Engineer: An arginine on a strand, flanked by lysines and more arginines, marks this site on a bacterial mRNA interferase toxin of the RelE/StbE family.

The target is: MIYSVKFTHQAEEDIVRLDKPIAQHVSNKIDWLSQSIEYITPFPFGDKYKGKYKLRVGDWRVIYSFEHTTQIITVYAVRHRSEVYKI

The starting nanobody, numbered sequentially along its chain, is: QVQLQESGGGVVGPGGSLRLACAFSGRTFSDYEFAWFRQTPGEERDFVAAIDDTGRYISYGDFVEGRFTITRDNAKNTVNLQMNFLKPEDTADYYCAAETEATGDARNAYWGQGTQVTVSS

Analyst: That is target Arg56. The binding outcomes and structures discussed here all come from computation, not measurement.

Engineer: In the binder's CDR3, Glu99 lies against target Phe43 and forms a salt bridge with Lys54. What does Glu99Asp do?

Analyst: Predicted binding is essentially unchanged. The shorter acid keeps both contacts. Only an improved design replaces the parent, our best so far, so Glu99 stays.

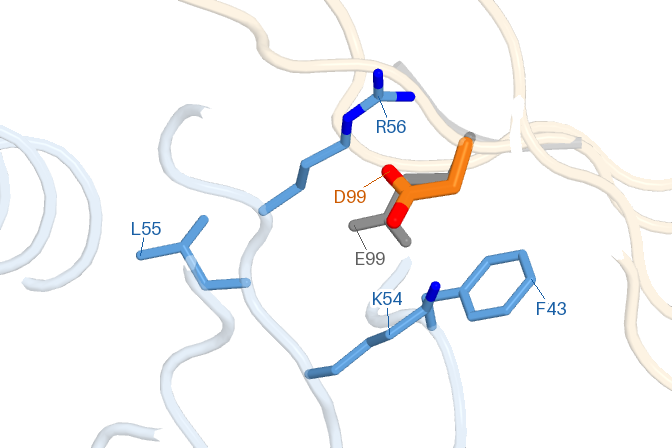
Glu99Asp beside target Phe43 and Lys54, with the old side chain gray, the new one orange and target residues blue. Only one of the repeated predictions is pictured each time, with dashes for its possible hydrogen bonds; the text counts only contacts that most of the models share.

Engineer: Ala106 grazes target Ile40. What about Ala106Pro?

Analyst: It leaves predicted binding about the same. Proline rests against target Tyr39, to no evident benefit.

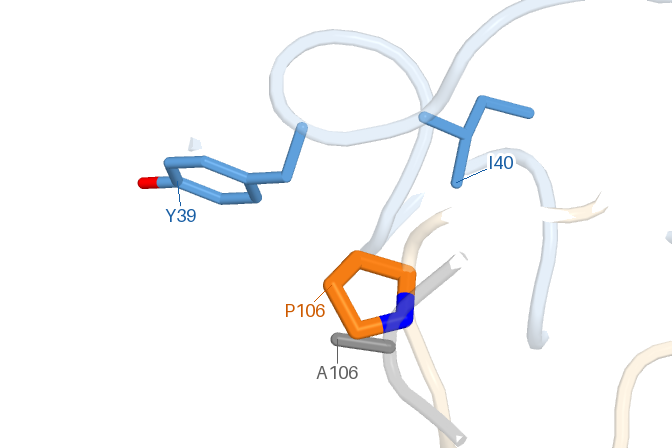
Ala106Pro near target Tyr39 and Ile40.

Engineer: Arg107 only brushes target Thr41. How does Arg107Asp fare?

Analyst: Predicted binding is improved, making this the parent. Aspartate just reaches target Tyr39, while binder Glu101 gains a salt bridge to target Lys29. A negative charge probably suits this basic surface better.

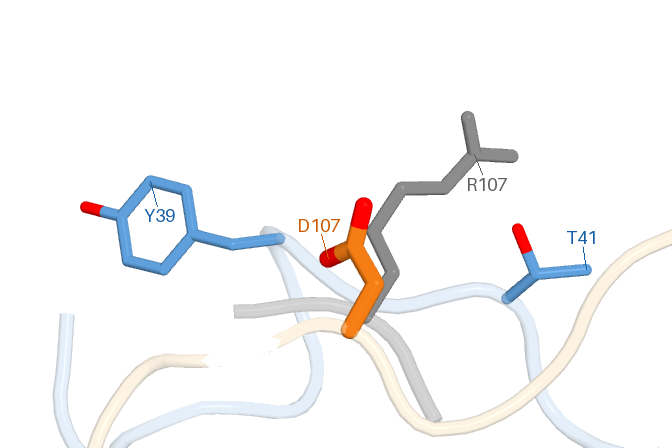
Arg107Asp near target Tyr39 and Thr41.

Engineer: And Thr100Val, where threonine has marginal contact with target Arg56?

Analyst: Valine improves predicted binding and is kept. The contact stays marginal, so the interface offers no clear explanation.

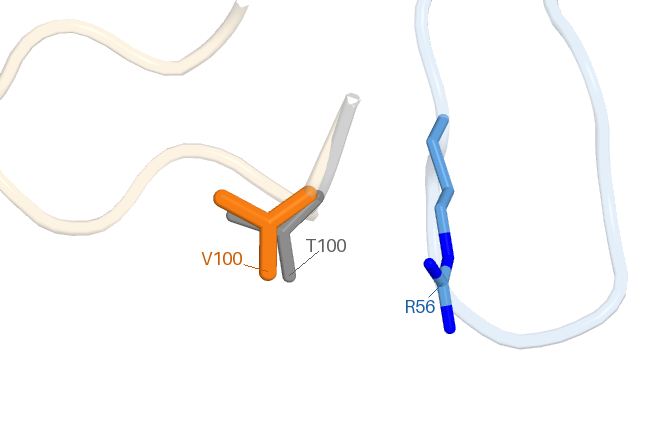
Thr100Val beside target Arg56.

Engineer: The backbone of Gly104 hydrogen-bonds to target Trp32. What happens with Gly104Lys?

Analyst: Predicted binding is reduced. Lysine only skims Trp32, which now bonds to the backbone of binder Thr103. The loop may need glycine's flexibility, or the positive charge may be unwelcome.

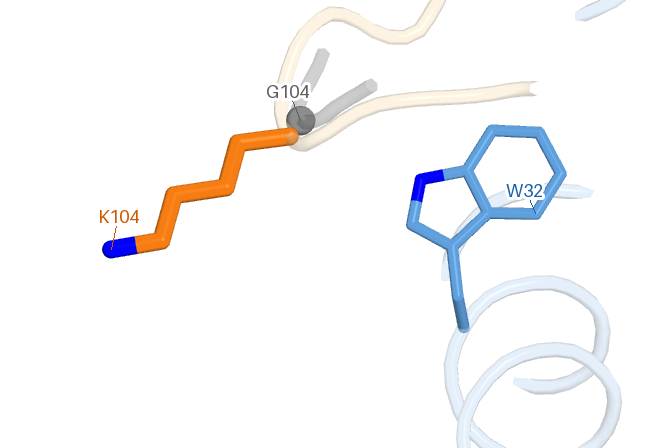
Gly104Lys beside target Trp32.

Engineer: In CDR2, Ala50 sits against target Tyr85. What about Ala50Pro?

Analyst: That reduces predicted binding. Proline still meets Tyr85, but binder Asp62 loses its backbone hydrogen bond to target Asp47. Proline may strain the strand it occupies.

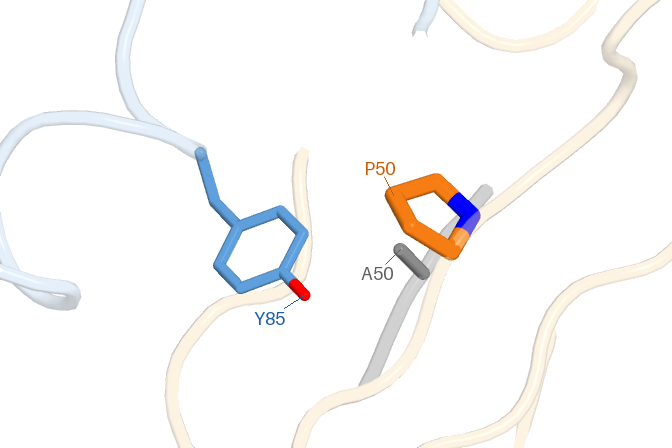
Ala50Pro beside target Tyr85.

Engineer: In CDR1, Asp31 hydrogen-bonds through its backbone to target Arg56. Does Asp31Pro matter?

Analyst: Predicted binding is about unchanged, so the parent stands. The bond survives, presumably because it does not require a particular side chain.

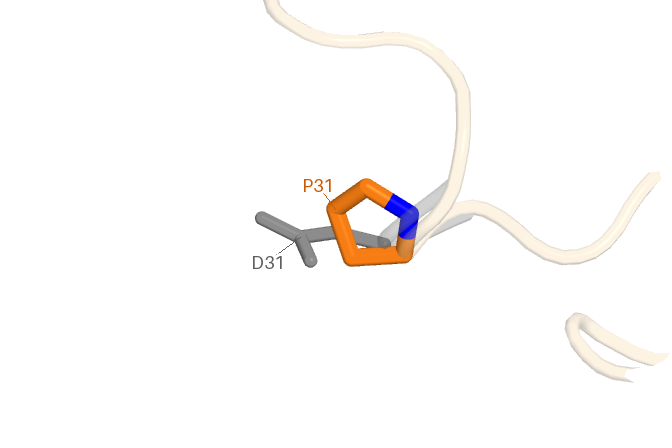
Asp31Pro, with no target residue near enough to be drawn.

Engineer: Glu33 forms salt bridges with target Lys54 and Arg61, leans on Arg56 and hydrogen-bonds to Tyr85. What follows from Glu33Asp?

Analyst: Improved predicted binding, and a new parent. Aspartate gives up the Tyr85 bond but pairs with all three basic residues, and binder Glu99 gains a hydrogen bond to the backbone of target Arg56. The shorter side chain seems to place its charge better within this cluster.

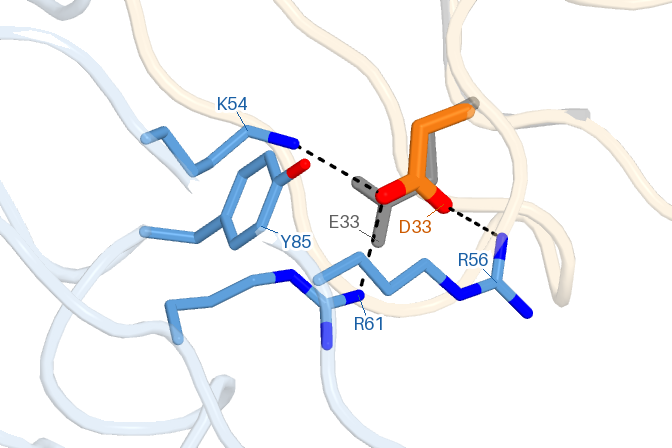
Glu33Asp among target Lys54, Arg56, Arg61 and Tyr85.

Engineer: Back in CDR2, Thr54 lightly touches target Arg81. How about Thr54Trp?

Analyst: Predicted binding is greatly reduced. Tryptophan hardly engages Arg81 either, and the binder shifts. Its framework residues Phe37 and Phe47 gain contacts with target Thr41, Phe43 and Pro44, but its Asp33 loses target Arg56 and Arg61. Accommodating the bulky ring may cost those salt bridges.

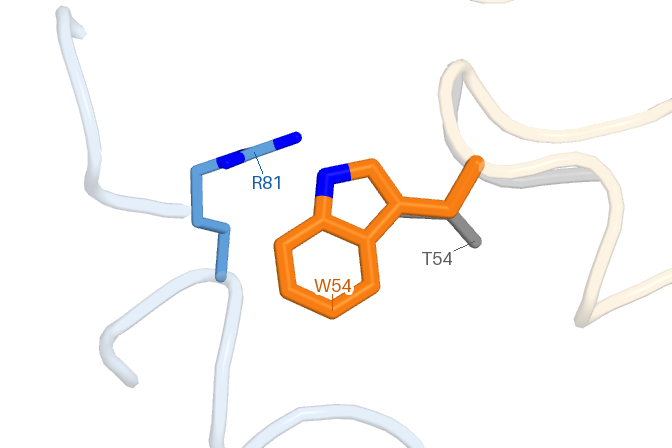
Thr54Trp near target Arg81, with the old binder laid onto the new pose.

Engineer: Asp52 has a salt bridge to target Arg81 and contacts Tyr85. What does Asp52Pro give?

Analyst: A reduction in predicted binding. Proline keeps Tyr85 but cannot pair with Arg81, and a similar shift again separates binder Asp33 from both arginines. The lost charge pairs are a likely cause.

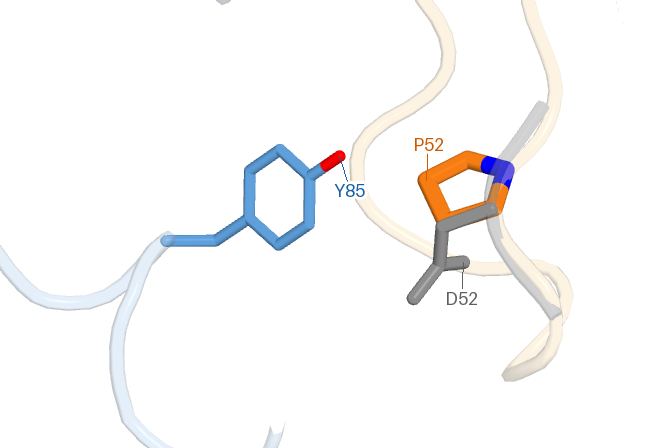
Asp52Pro beside target Tyr85, with the old binder laid onto the new pose.

Engineer: Glu99 now engages target Phe43, Lys54 and the Arg56 backbone. What about Glu99Phe?

Analyst: Predicted binding is reduced. In a shifted pose, the ring lies against target Thr41 and Phe43, both polar links vanish, and binder Asp33 loses target Arg61. Since aspartate is tolerated here, the negative charge appears to matter.

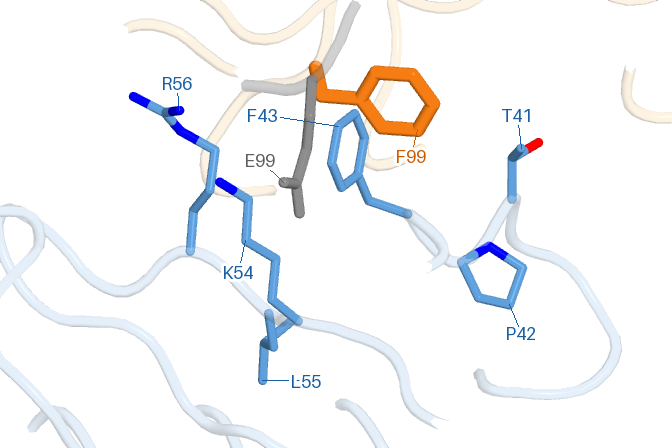
Glu99Phe near target Thr41, Phe43, Lys54 and Arg56.

Engineer: Tyr57 rests on target Arg81, Ser82 and Tyr85. Binder Glu101 pairs with target Lys29, hydrogen-bonds to His25 and the Gly58 backbone, and touches Arg56 and Val57. How does Tyr57Phe+Glu101His do?

Analyst: Predicted binding is sharply reduced. The binder cannot be placed reliably, so its new contacts are unknown. Losing glutamate's network is a plausible cause, but this design cannot separate the two changes.

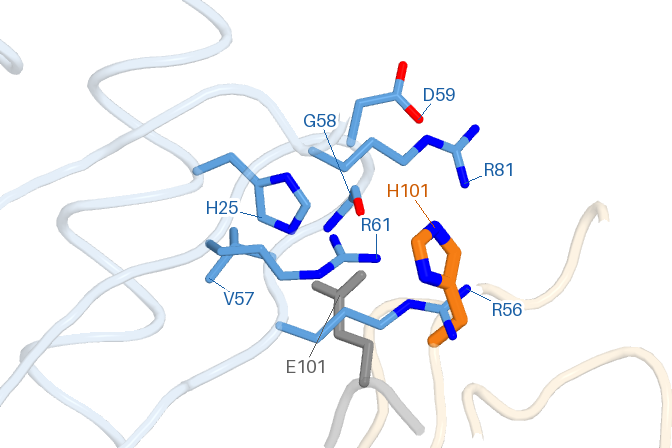
Glu101His laid onto the parent's pose, near target His25, Arg56, Val57 and Gly58.

Engineer: Take Asp31Glu+Tyr57Gln, starting from the same Tyr57 contacts and Asp31's backbone bond to target Arg56.

Analyst: The pair leaves predicted binding roughly unchanged and is not kept. All those contacts persist, and binder Ser59 adds a hydrogen bond to the backbone of target Tyr85. Glutamine can apparently stand in for tyrosine in this setting.

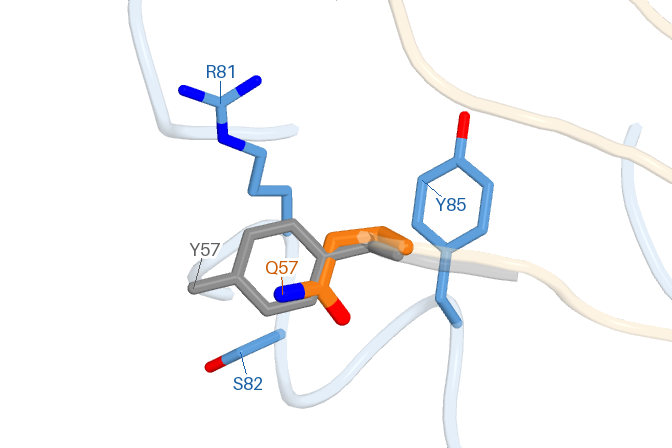
Tyr57Gln beside target Arg81, Ser82 and Tyr85.

Engineer: Asp53 forms salt bridges with target Arg56 and Arg81. Binder Ala102 touches target Trp32 and has a backbone hydrogen bond to Lys29. What about Asp53Tyr+Ala102Pro?

Analyst: Predicted binding is greatly improved, and both changes enter the parent. Tyrosine gives up the salt bridges and lies against Arg81, while proline keeps alanine's contacts and adds target Leu55. The pose shifts, with binder Asp31 gaining a backbone bond to target Arg81 and binder Asp33 losing target Arg56. Aromatic packing on arginine or a stiffer CDR3 could be responsible, but neither change is seen alone.

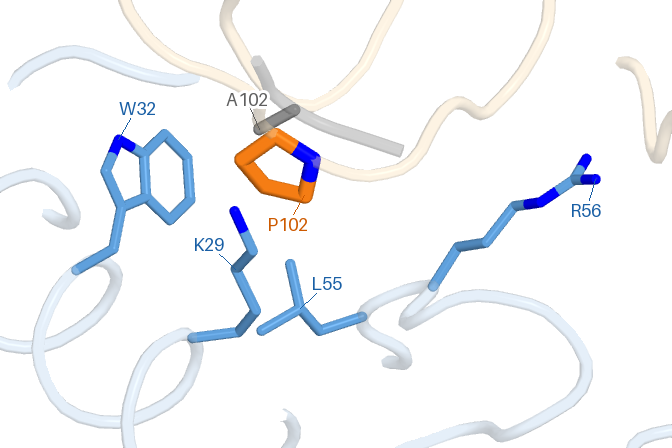
Ala102Pro among target Lys29, Trp32, Leu55 and Arg56.

Engineer: In this parent, Tyr57 sits against target Tyr85 only. What does Tyr57Phe do by itself?

Analyst: It greatly reduces predicted binding. Phenylalanine reaches target Arg81 and Ser82 as well, but the binder moves, losing the links from its Asp31, Ala35 and Phe37 to target Arg81, Phe43 and Thr41, respectively. Given glutamine's tolerance in an earlier parent, a polar tip may matter, though no hydrogen bond from the hydroxyl is evident.

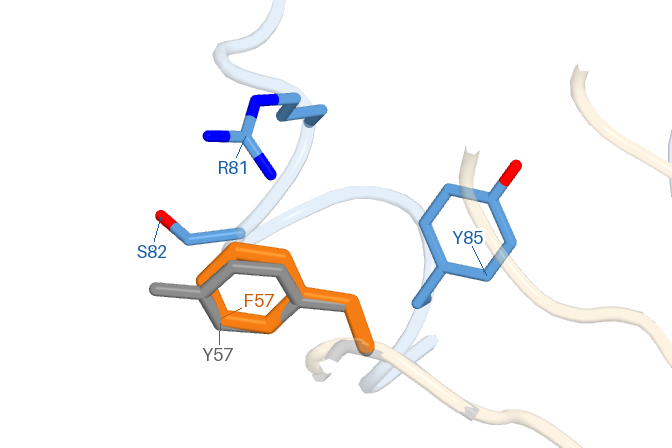
Tyr57Phe near target Arg81, Ser82 and Tyr85, with the old binder laid onto the new pose.

Engineer: Asp33 still pairs with target Lys54 and Arg61. And Asp33Ser?

Analyst: Predicted binding is heavily reduced, and no dependable pose emerges. Neutral serine cannot form the salt bridges that either acid makes here, which suggests they anchor the binder.

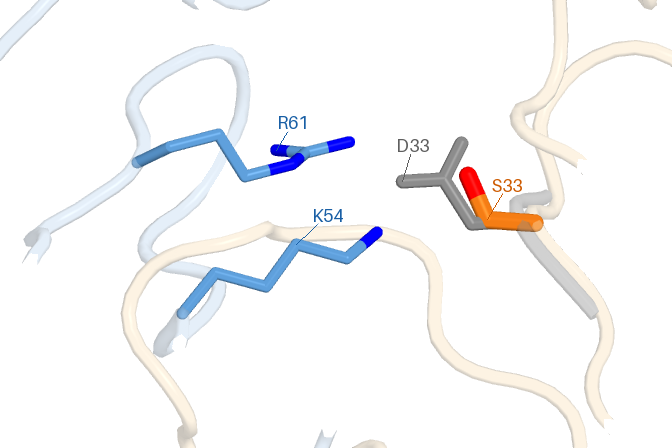
Asp33Ser laid onto the parent's pose, near target Lys54 and Arg61.

Engineer: Which design is best overall?

Analyst: Glu33Asp+Asp53Tyr+Thr100Val+Ala102Pro+Arg107Asp, with a confidently modelled interface and predicted binding greatly improved over the start.

Its sequence is: QVQLQESGGGVVGPGGSLRLACAFSGRTFSDYDFAWFRQTPGEERDFVAAIDYTGRYISYGDFVEGRFTITRDNAKNTVNLQMNFLKPEDTADYYCAAEVEPTGDADNAYWGQGTQVTVSS

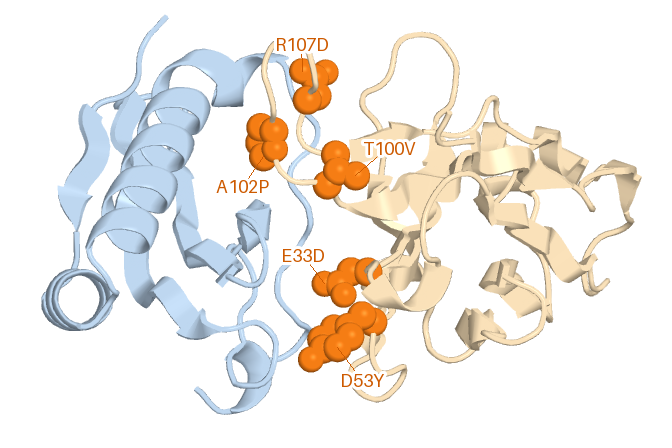
The final complex, with the target pale blue, the binder pale orange and side chains that differ from the start as orange spheres.

Engineer: What does this target want from a binder?

Analyst: The predictions favor well-placed acids facing its basic residues. That means a short one at binder position 33 for target Lys54 and Arg61, and another at 99 for Lys54. Asp52 and Asp107 are preferred over the alternatives tried. Binder Glu101 ties together target His25, Lys29 and Gly58, although its contribution is never isolated.

Around those charges, they favor binder Tyr53 and Pro102 as a pair, the first against target Arg81 and the second against Trp32 and Leu55. They also favor valine at 100 and keeping binder Tyr57, with its polar tip, against target Tyr85. The binder's alanines at 35, 97 and 109 cover target Phe43.

They disfavor removing the charge at binder position 33 or 99, proline at 50 or 52, tryptophan at 54, phenylalanine at 57 and lysine in place of Gly104.